Client: What is the target, and where does the binder sit?

Consultant: The target is a bacterial protein, Hypervirulence associated protein TUDOR domain-containing protein, or possibly one domain of it. The site consists mostly of strands and loops. A 79-residue minibinder lays its first helix against them and pairs a strand with one of the target's.

Client: The target sequence is: MRKGTQVSWKYGTGTATGKIEETHKESVTRKLQGAEITRNGTPDNPAFLIVQENGDRVLKLQSEVKAAVPKAKK

The starting binder is: SNLSPEEVSRKLSRQLDFVLNQFGGGIPELTEERIEQLKKDISERFEAGESPEELLRFIQEQLQKMGVKDIRFTKDALQ

Computed backbone of the complex, before any changes:
Amino acid sequence: MRKGTQVSWKYGTGTATGKIEETHKESVTRKLQGAEITRNGTPDNPAFLIVQENGDRVLKLQSEVKAAVPKAKK
Amino acid sequence: SNLSPEEVSRKLSRQLDFVLNQFGGGIPELTEERIEQLKKDISERFEAGESPEELLRFIQEQLQKMGVKDIRFTKDALQ
Repeated sequence: MRKGTQVSWKYGTGTATGKIEETHKESVTRKLQGAEITRNGTPDNPAFLIVQENGDRVLKLQSEVKAAVPKAKK
Repeated sequence: SNLSPEEVSRKLSRQLDFVLNQFGGGIPELTEERIEQLKKDISERFEAGESPEELLRFIQEQLQKMGVKDIRFTKDALQ
């Protein structure tokens, strides 16, 4: 997955989406919304900094997300 | 620098929503229902006179009990 790829993950009872802004193939720490978040990225399971439409950011491993809705989501 | 009671409650509620967004789906105990209960607990504790620092500690302890470990709250959560 590359910068600009849209991804999804579970959020409460629904599904959240966002676009990959950064890819980290090693451990990364970011301050997000007043908290320090650490994800241990690897070449096989990189950490993505993801930006949602409202500007919120999350730091997720590739294994924690799915490529966002292909056209066949029906 | 002085946050009103309403601002503290709002900021901490946003923090809990962020936790759900950041870690939800991968931690079974971390549910929307548990987050809403924590928000109520925070409101009650704040009305009972707990400081912002005491509230952050309570949240960190509750999240740790649910298995949320790769997070460290900073004082910016209340700024």

Consultant: All structures and binding effects here are inferred by computation, not observed. Each round makes substitutions in the template, the best binder so far.

Client: Could R14F, F18L and A77S weaken the interaction?

Consultant: Yes, they are predicted to weaken it. On the first helix, binder Phe18 rests against target Leu32, Gln33 and Ile37, while leucine keeps only Gln33. Positions 14 and 77 hardly engage the target, so lost hydrophobic packing is a plausible cause.

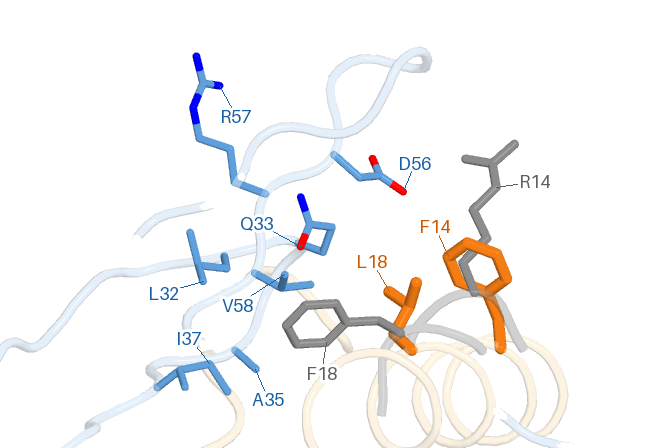
F18L and R14F near target Leu32, Gln33 and Ile37, with old side chains gray, new ones orange and target residues blue. Dashes in these pictures mark polar contacts in a single prediction; some don't hold up in repeat predictions, and the text doesn't count them.

Client: Is binding enhanced by N21L, Q22F and R72K?

Consultant: No, predicted binding is greatly diminished. Binder Asn21 hydrogen-bonds to target Trp9, Gln52 and Lys60, and leucine loses those bonds. Binder Phe22 still packs but cannot make glutamine's side-chain bond to the target's Leu59 backbone. This end of the helix seems to need polar groups.

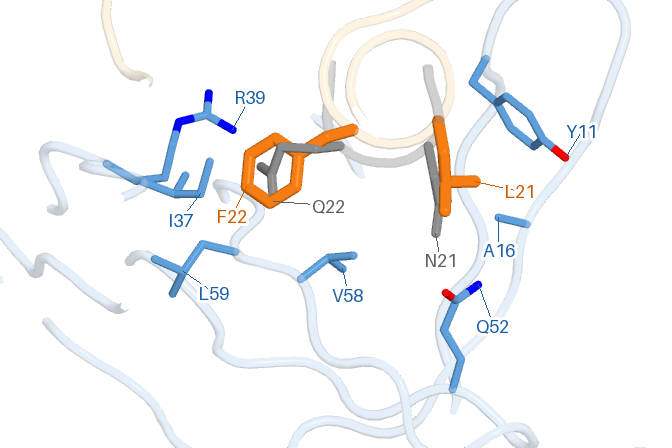
Q22F and N21L near target Tyr11, Gln52 and Leu59.

Client: How does I71L compare with the template in affinity?

Consultant: It is expected to match closely. On the binder's strand, either of these similarly sized side chains lies against target Ala35 and Ile37. The template stays.

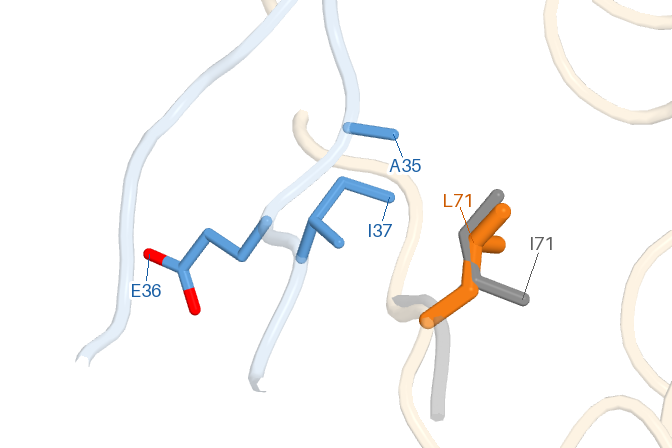
I71L beside target Ala35, Glu36 and Ile37.

Client: The F18Y, E32T and A77T variant binds about as well as the template. True or false?

Consultant: True, as modelled, and it is not kept. Binder Tyr18 loses target Leu32 but holds Ile37 and hydrogen-bonds to the Arg57 backbone, suggesting another aromatic ring can serve here. Binder Thr77 bonds to the backbone of target Gly34, while binder Thr32 only grazes the target.

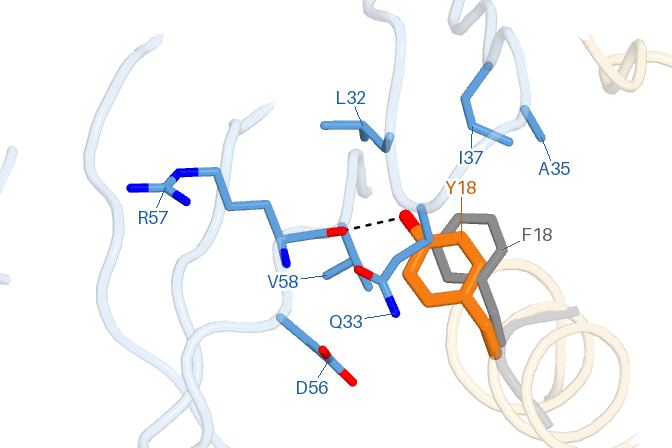
F18Y among target Leu32, Ile37 and Arg57.

Client: Could E32N and R72L weaken binding?

Consultant: Unlikely; the prediction stays similar, and the template stands. On the second helix, binder Asn32 touches target Thr13 as well as Gly12. Binder position 72 pairs with target Glu36 through its backbone, which may explain why leucine can replace arginine.

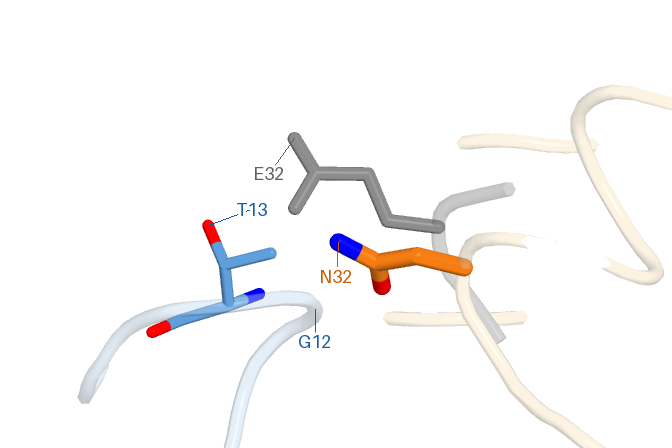
E32N beside target Gly12 and Thr13.

Client: Does D70G enhance binding?

Consultant: Yes, predicted binding is enhanced, and this becomes the template. The loop residue keeps its backbone hydrogen bond with target Thr38 but gives up a salt bridge to Arg39, while binder Asp76 gains packing against target Lys31. Glycine's flexibility may ease entry into the strand, though the contacts do not establish that.

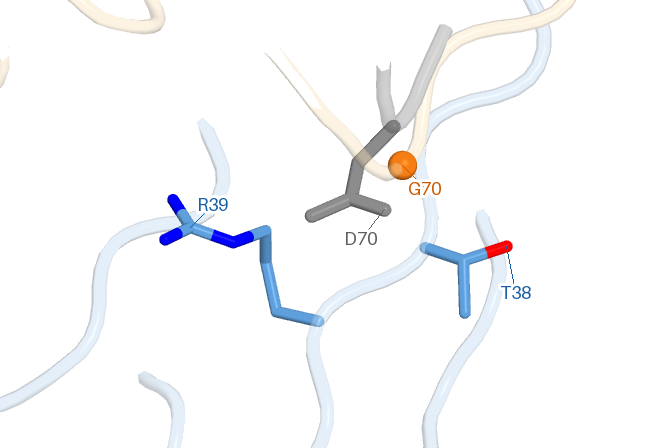
D70G beside target Thr38 and Arg39.

Client: How does the S9K and A77V variant compare with the template?

Consultant: It is predicted to outperform it, and both substitutions carry forward. Binder Ala77 only brushes target Gly34, whereas the bulkier valine settles against it. Position 9 has no lasting contact either way, so valine is the likelier contributor, though it is not tested alone.

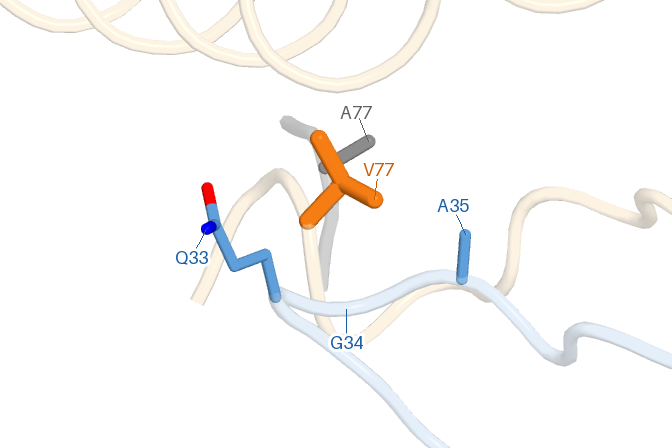
A77V near target Gln33, Gly34 and Ala35.

Client: Q15H with F18M leaves binding about equal. True or false?

Consultant: False; computed binding is far worse. Binder His15 loses glutamine's hydrogen bond to the target's Gln33 backbone, and binder Met18 loses the ring's contacts with target Leu32 and Ile37. Like leucine, methionine seems unable to cover that hydrophobic patch.

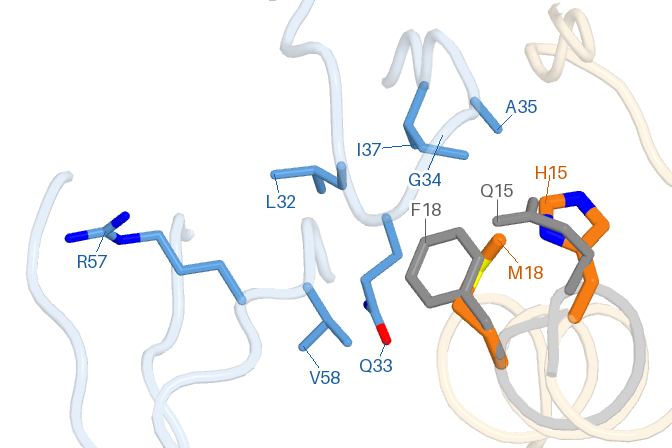
F18M and Q15H near target Leu32, Gln33 and Ile37.

Client: Could R14K, F23L and F73Y weaken the interaction?

Consultant: Yes, a large loss is predicted. Binder Phe23 leans on target Ile37 and Arg39, and leucine gives up that packing. Binder Tyr73 still meets target Ala35, but its neighbor Thr74 loses a backbone bond with target Gly34. Either the helix or the strand could be responsible.

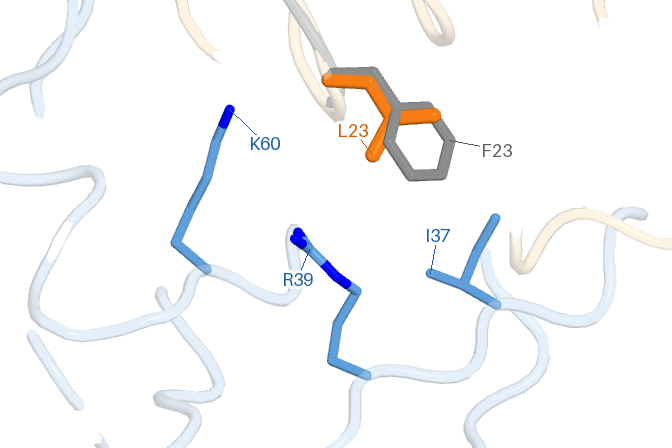
F23L near target Ile37, Arg39 and Lys60.

Client: Is binding enhanced by Q15H, L20Y and Q22Y?

Consultant: No, it is expected to fall sharply. In the template, these helix positions engage target Gln33, Tyr11 and Leu59, respectively. The variant has no reliable modelled placement, so its contacts cannot explain the result.

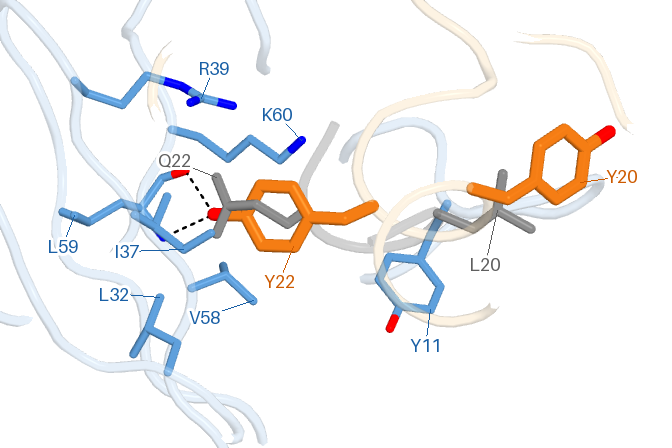
Q22Y and L20Y with target Tyr11, Ile37 and Leu59.

Client: How do L20F, G70D and V77A together compare with the template?

Consultant: Their predicted affinity falls short. Binder Phe20 reaches target Gly12 in addition to Tyr11, which leucine already touches. The other two substitutions reverse earlier accepted ones, and binder Asp70 returns without its salt bridge, so any benefit from the ring may be masked.

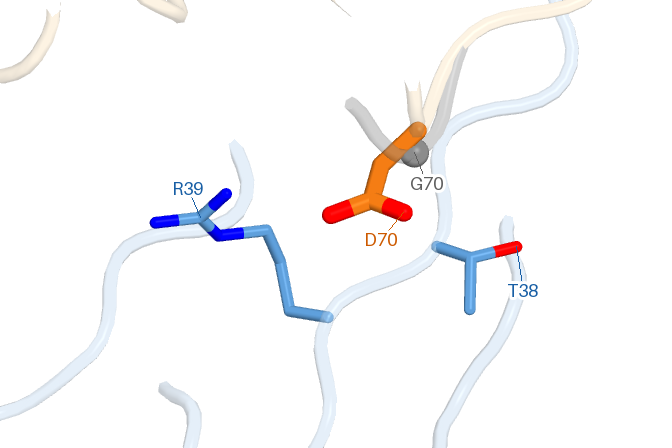
G70D beside target Thr38 and Arg39.

Client: Q22L and the template bind about equally. True or false?

Consultant: False; the variant is predicted to bind far worse. Leucine still packs against target Ile37, Val58 and Leu59, but has no amide to bond with the Leu59 backbone. Binder Phe23 also slips off target Ile37. This lone substitution suggests that glutamine's hydrogen bond helps seat the helix.

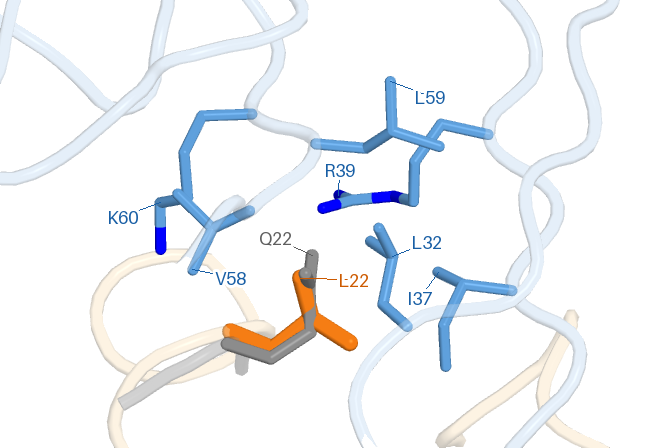
Q22L among target Ile37, Val58 and Leu59.

Client: Could L20F, G26S and I71L weaken binding?

Consultant: Unlikely; they are predicted to strengthen it, and all three enter the template. Binder Phe20 spans target Tyr11 and Gly12. In a binder loop, Ser26 offers a hydroxyl and hydrogen-bonds to target Glu64, where glycine has no stable contact. Binder Leu71 sits more loosely than isoleucine. The new contacts may explain the gain, but no substitution is isolated.

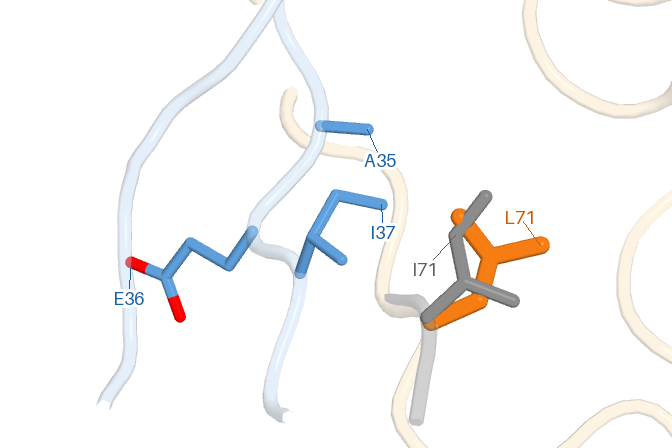
I71L near target Ala35, Glu36 and Ile37.

Client: Do F23H and S26N enhance binding?

Consultant: No, modelled binding is diminished. Binder Asn26 keeps the bond to target Glu64, but the more polar His23 of the binder only skims target Ile37 and Arg39. Losing phenylalanine's packing is the likelier cause.

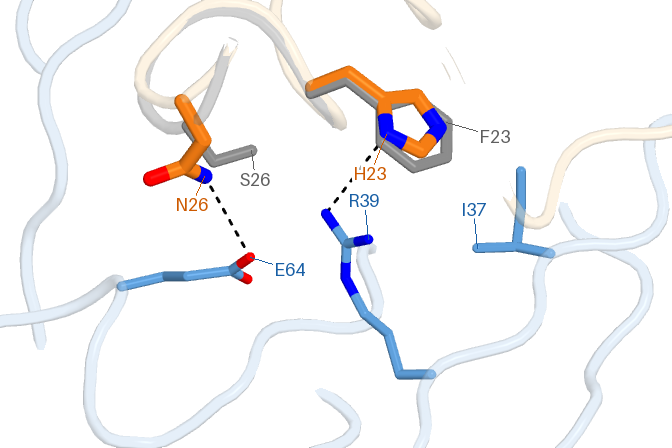
S26N and F23H near target Ile37, Arg39 and Glu64.

Client: Where does the F20L, G70D and L71I variant stand against the template?

Consultant: Far below it in predicted affinity. Binder Leu20 keeps the ring's partners, binder Ile71 packs more closely, and binder Asp70 regains its salt bridge to target Arg39, so the contacts do not explain the drop. It does agree with the earlier preference for glycine at 70.

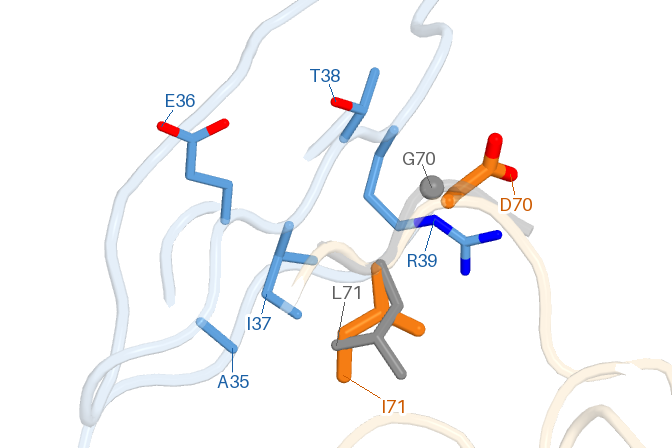
G70D and L71I along target Ala35, Ile37, Thr38 and Arg39.

Client: Q22L with G70A leaves binding about equal. True or false?

Consultant: False; it is computed to be far worse. Leucine again forfeits the bond to target Leu59, and binder Asn21 loses its bond to target Gln52. Binder Ala70 keeps the backbone pairing with target Thr38. Given its earlier effect alone, Q22L could account for the loss.

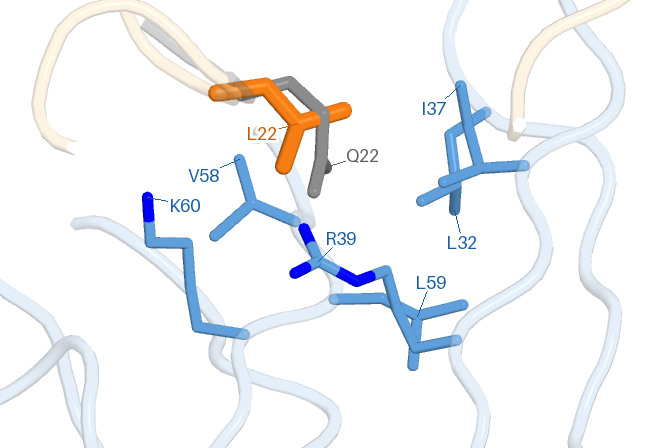
Q22L near target Val58, Leu59 and Lys60.

Client: Could N21Q, F23I and F73L weaken the interaction?

Consultant: Yes, that is the prediction. The binder's longer Gln21 keeps a bond to target Gln52 but loses the side-chain bond to Trp9. Binder Ile23 and Leu73 make only glancing contact where the rings pack. Any of the three may contribute.

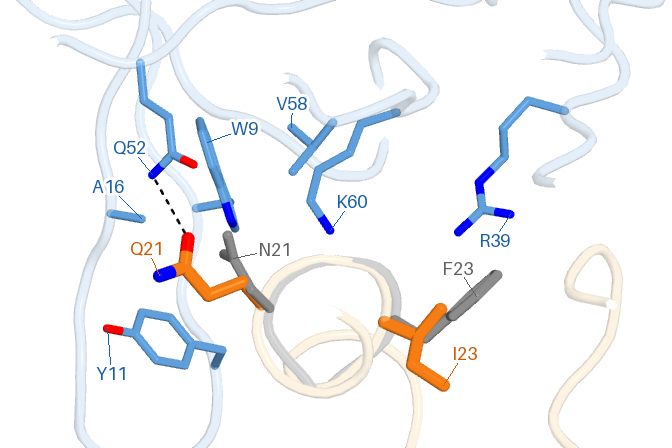
N21Q and F23I near target Trp9, Arg39 and Gln52.

Client: Is binding enhanced by Q15F?

Consultant: No, predicted binding is diminished. The ring packs against target Ala35 but sacrifices the hydrogen bond to the Gln33 backbone. Binder Phe73 loses its own hold on target Ala35, perhaps because the rings compete, and binder Ser26 loses target Glu64.

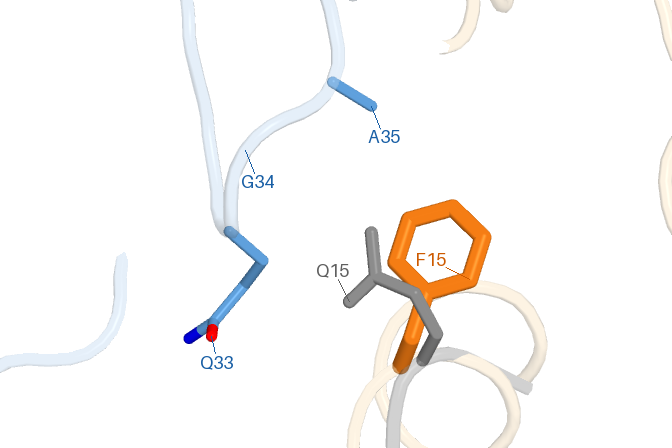
Q15F beside target Gln33, Gly34 and Ala35.

Client: How does Q15F with Q64E and F73I compare with the template?

Consultant: It is predicted to outperform it, and all three are kept. Binder Phe15 again trades its hydrogen bond for packing on target Ala35, which the binder's smaller Ile73 scarcely reaches. Since Q15F alone loses ground, one or both companions make the difference. Isoleucine may leave room for the ring, though binder Glu64, on the third helix and without steady contact, could matter through its charge.

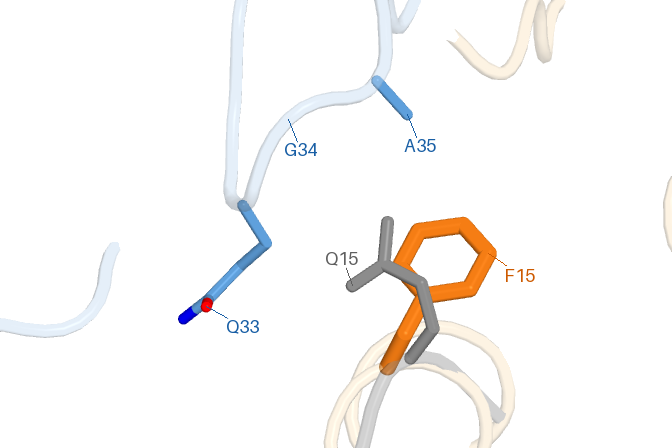
Q15F near target Gln33, Gly34 and Ala35.

Client: Which design is best overall?

Consultant: This one, predicted to bind far better than the start. It carries S9K, Q15F, L20F, G26S, Q64E, D70G, I71L, F73I and A77V.

Its sequence is: SNLSPEEVKRKLSRFLDFVFNQFGGSIPELTEERIEQLKKDISERFEAGESPEELLRFIQEQLEKMGVKGLRITKDVLQ

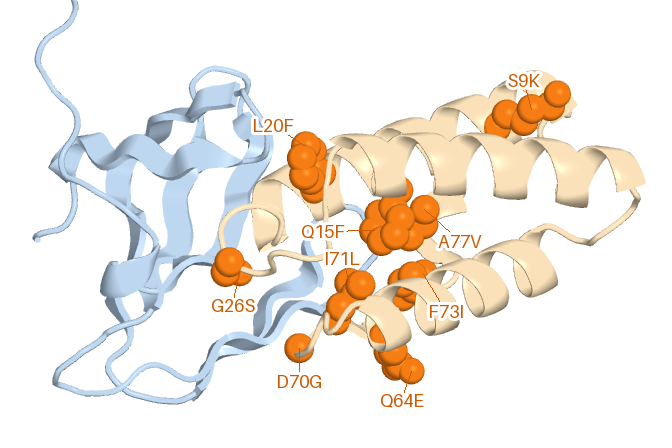
The final complex, with the target pale blue, the binder pale orange and side chains that differ from the start as orange spheres.

Client: What does this target want from a binder?

Consultant: The predictions favor a helix with two amides flanked by aromatic rings. Binder Asn21 bonds to target Trp9 and Gln52, and binder Gln22 to the target's Leu59 backbone. Binder Phe18 and Phe23 cover the surface around target Ile37, with tyrosine apparently tolerated at 18.

Alongside, binder positions 70, 72 and 74 pair their backbones with target Thr38, Glu36 and Gly34, and glycine is preferred to aspartate at 70. The binder's Phe20, Ser26 and Val77 add contacts within favored combinations, while Phe15 is favored only alongside Ile73 and Glu64.

The predictions argue against hydrophobic replacements for the two amides, smaller side chains at 18 or 23, and phenylalanines at both 15 and 73.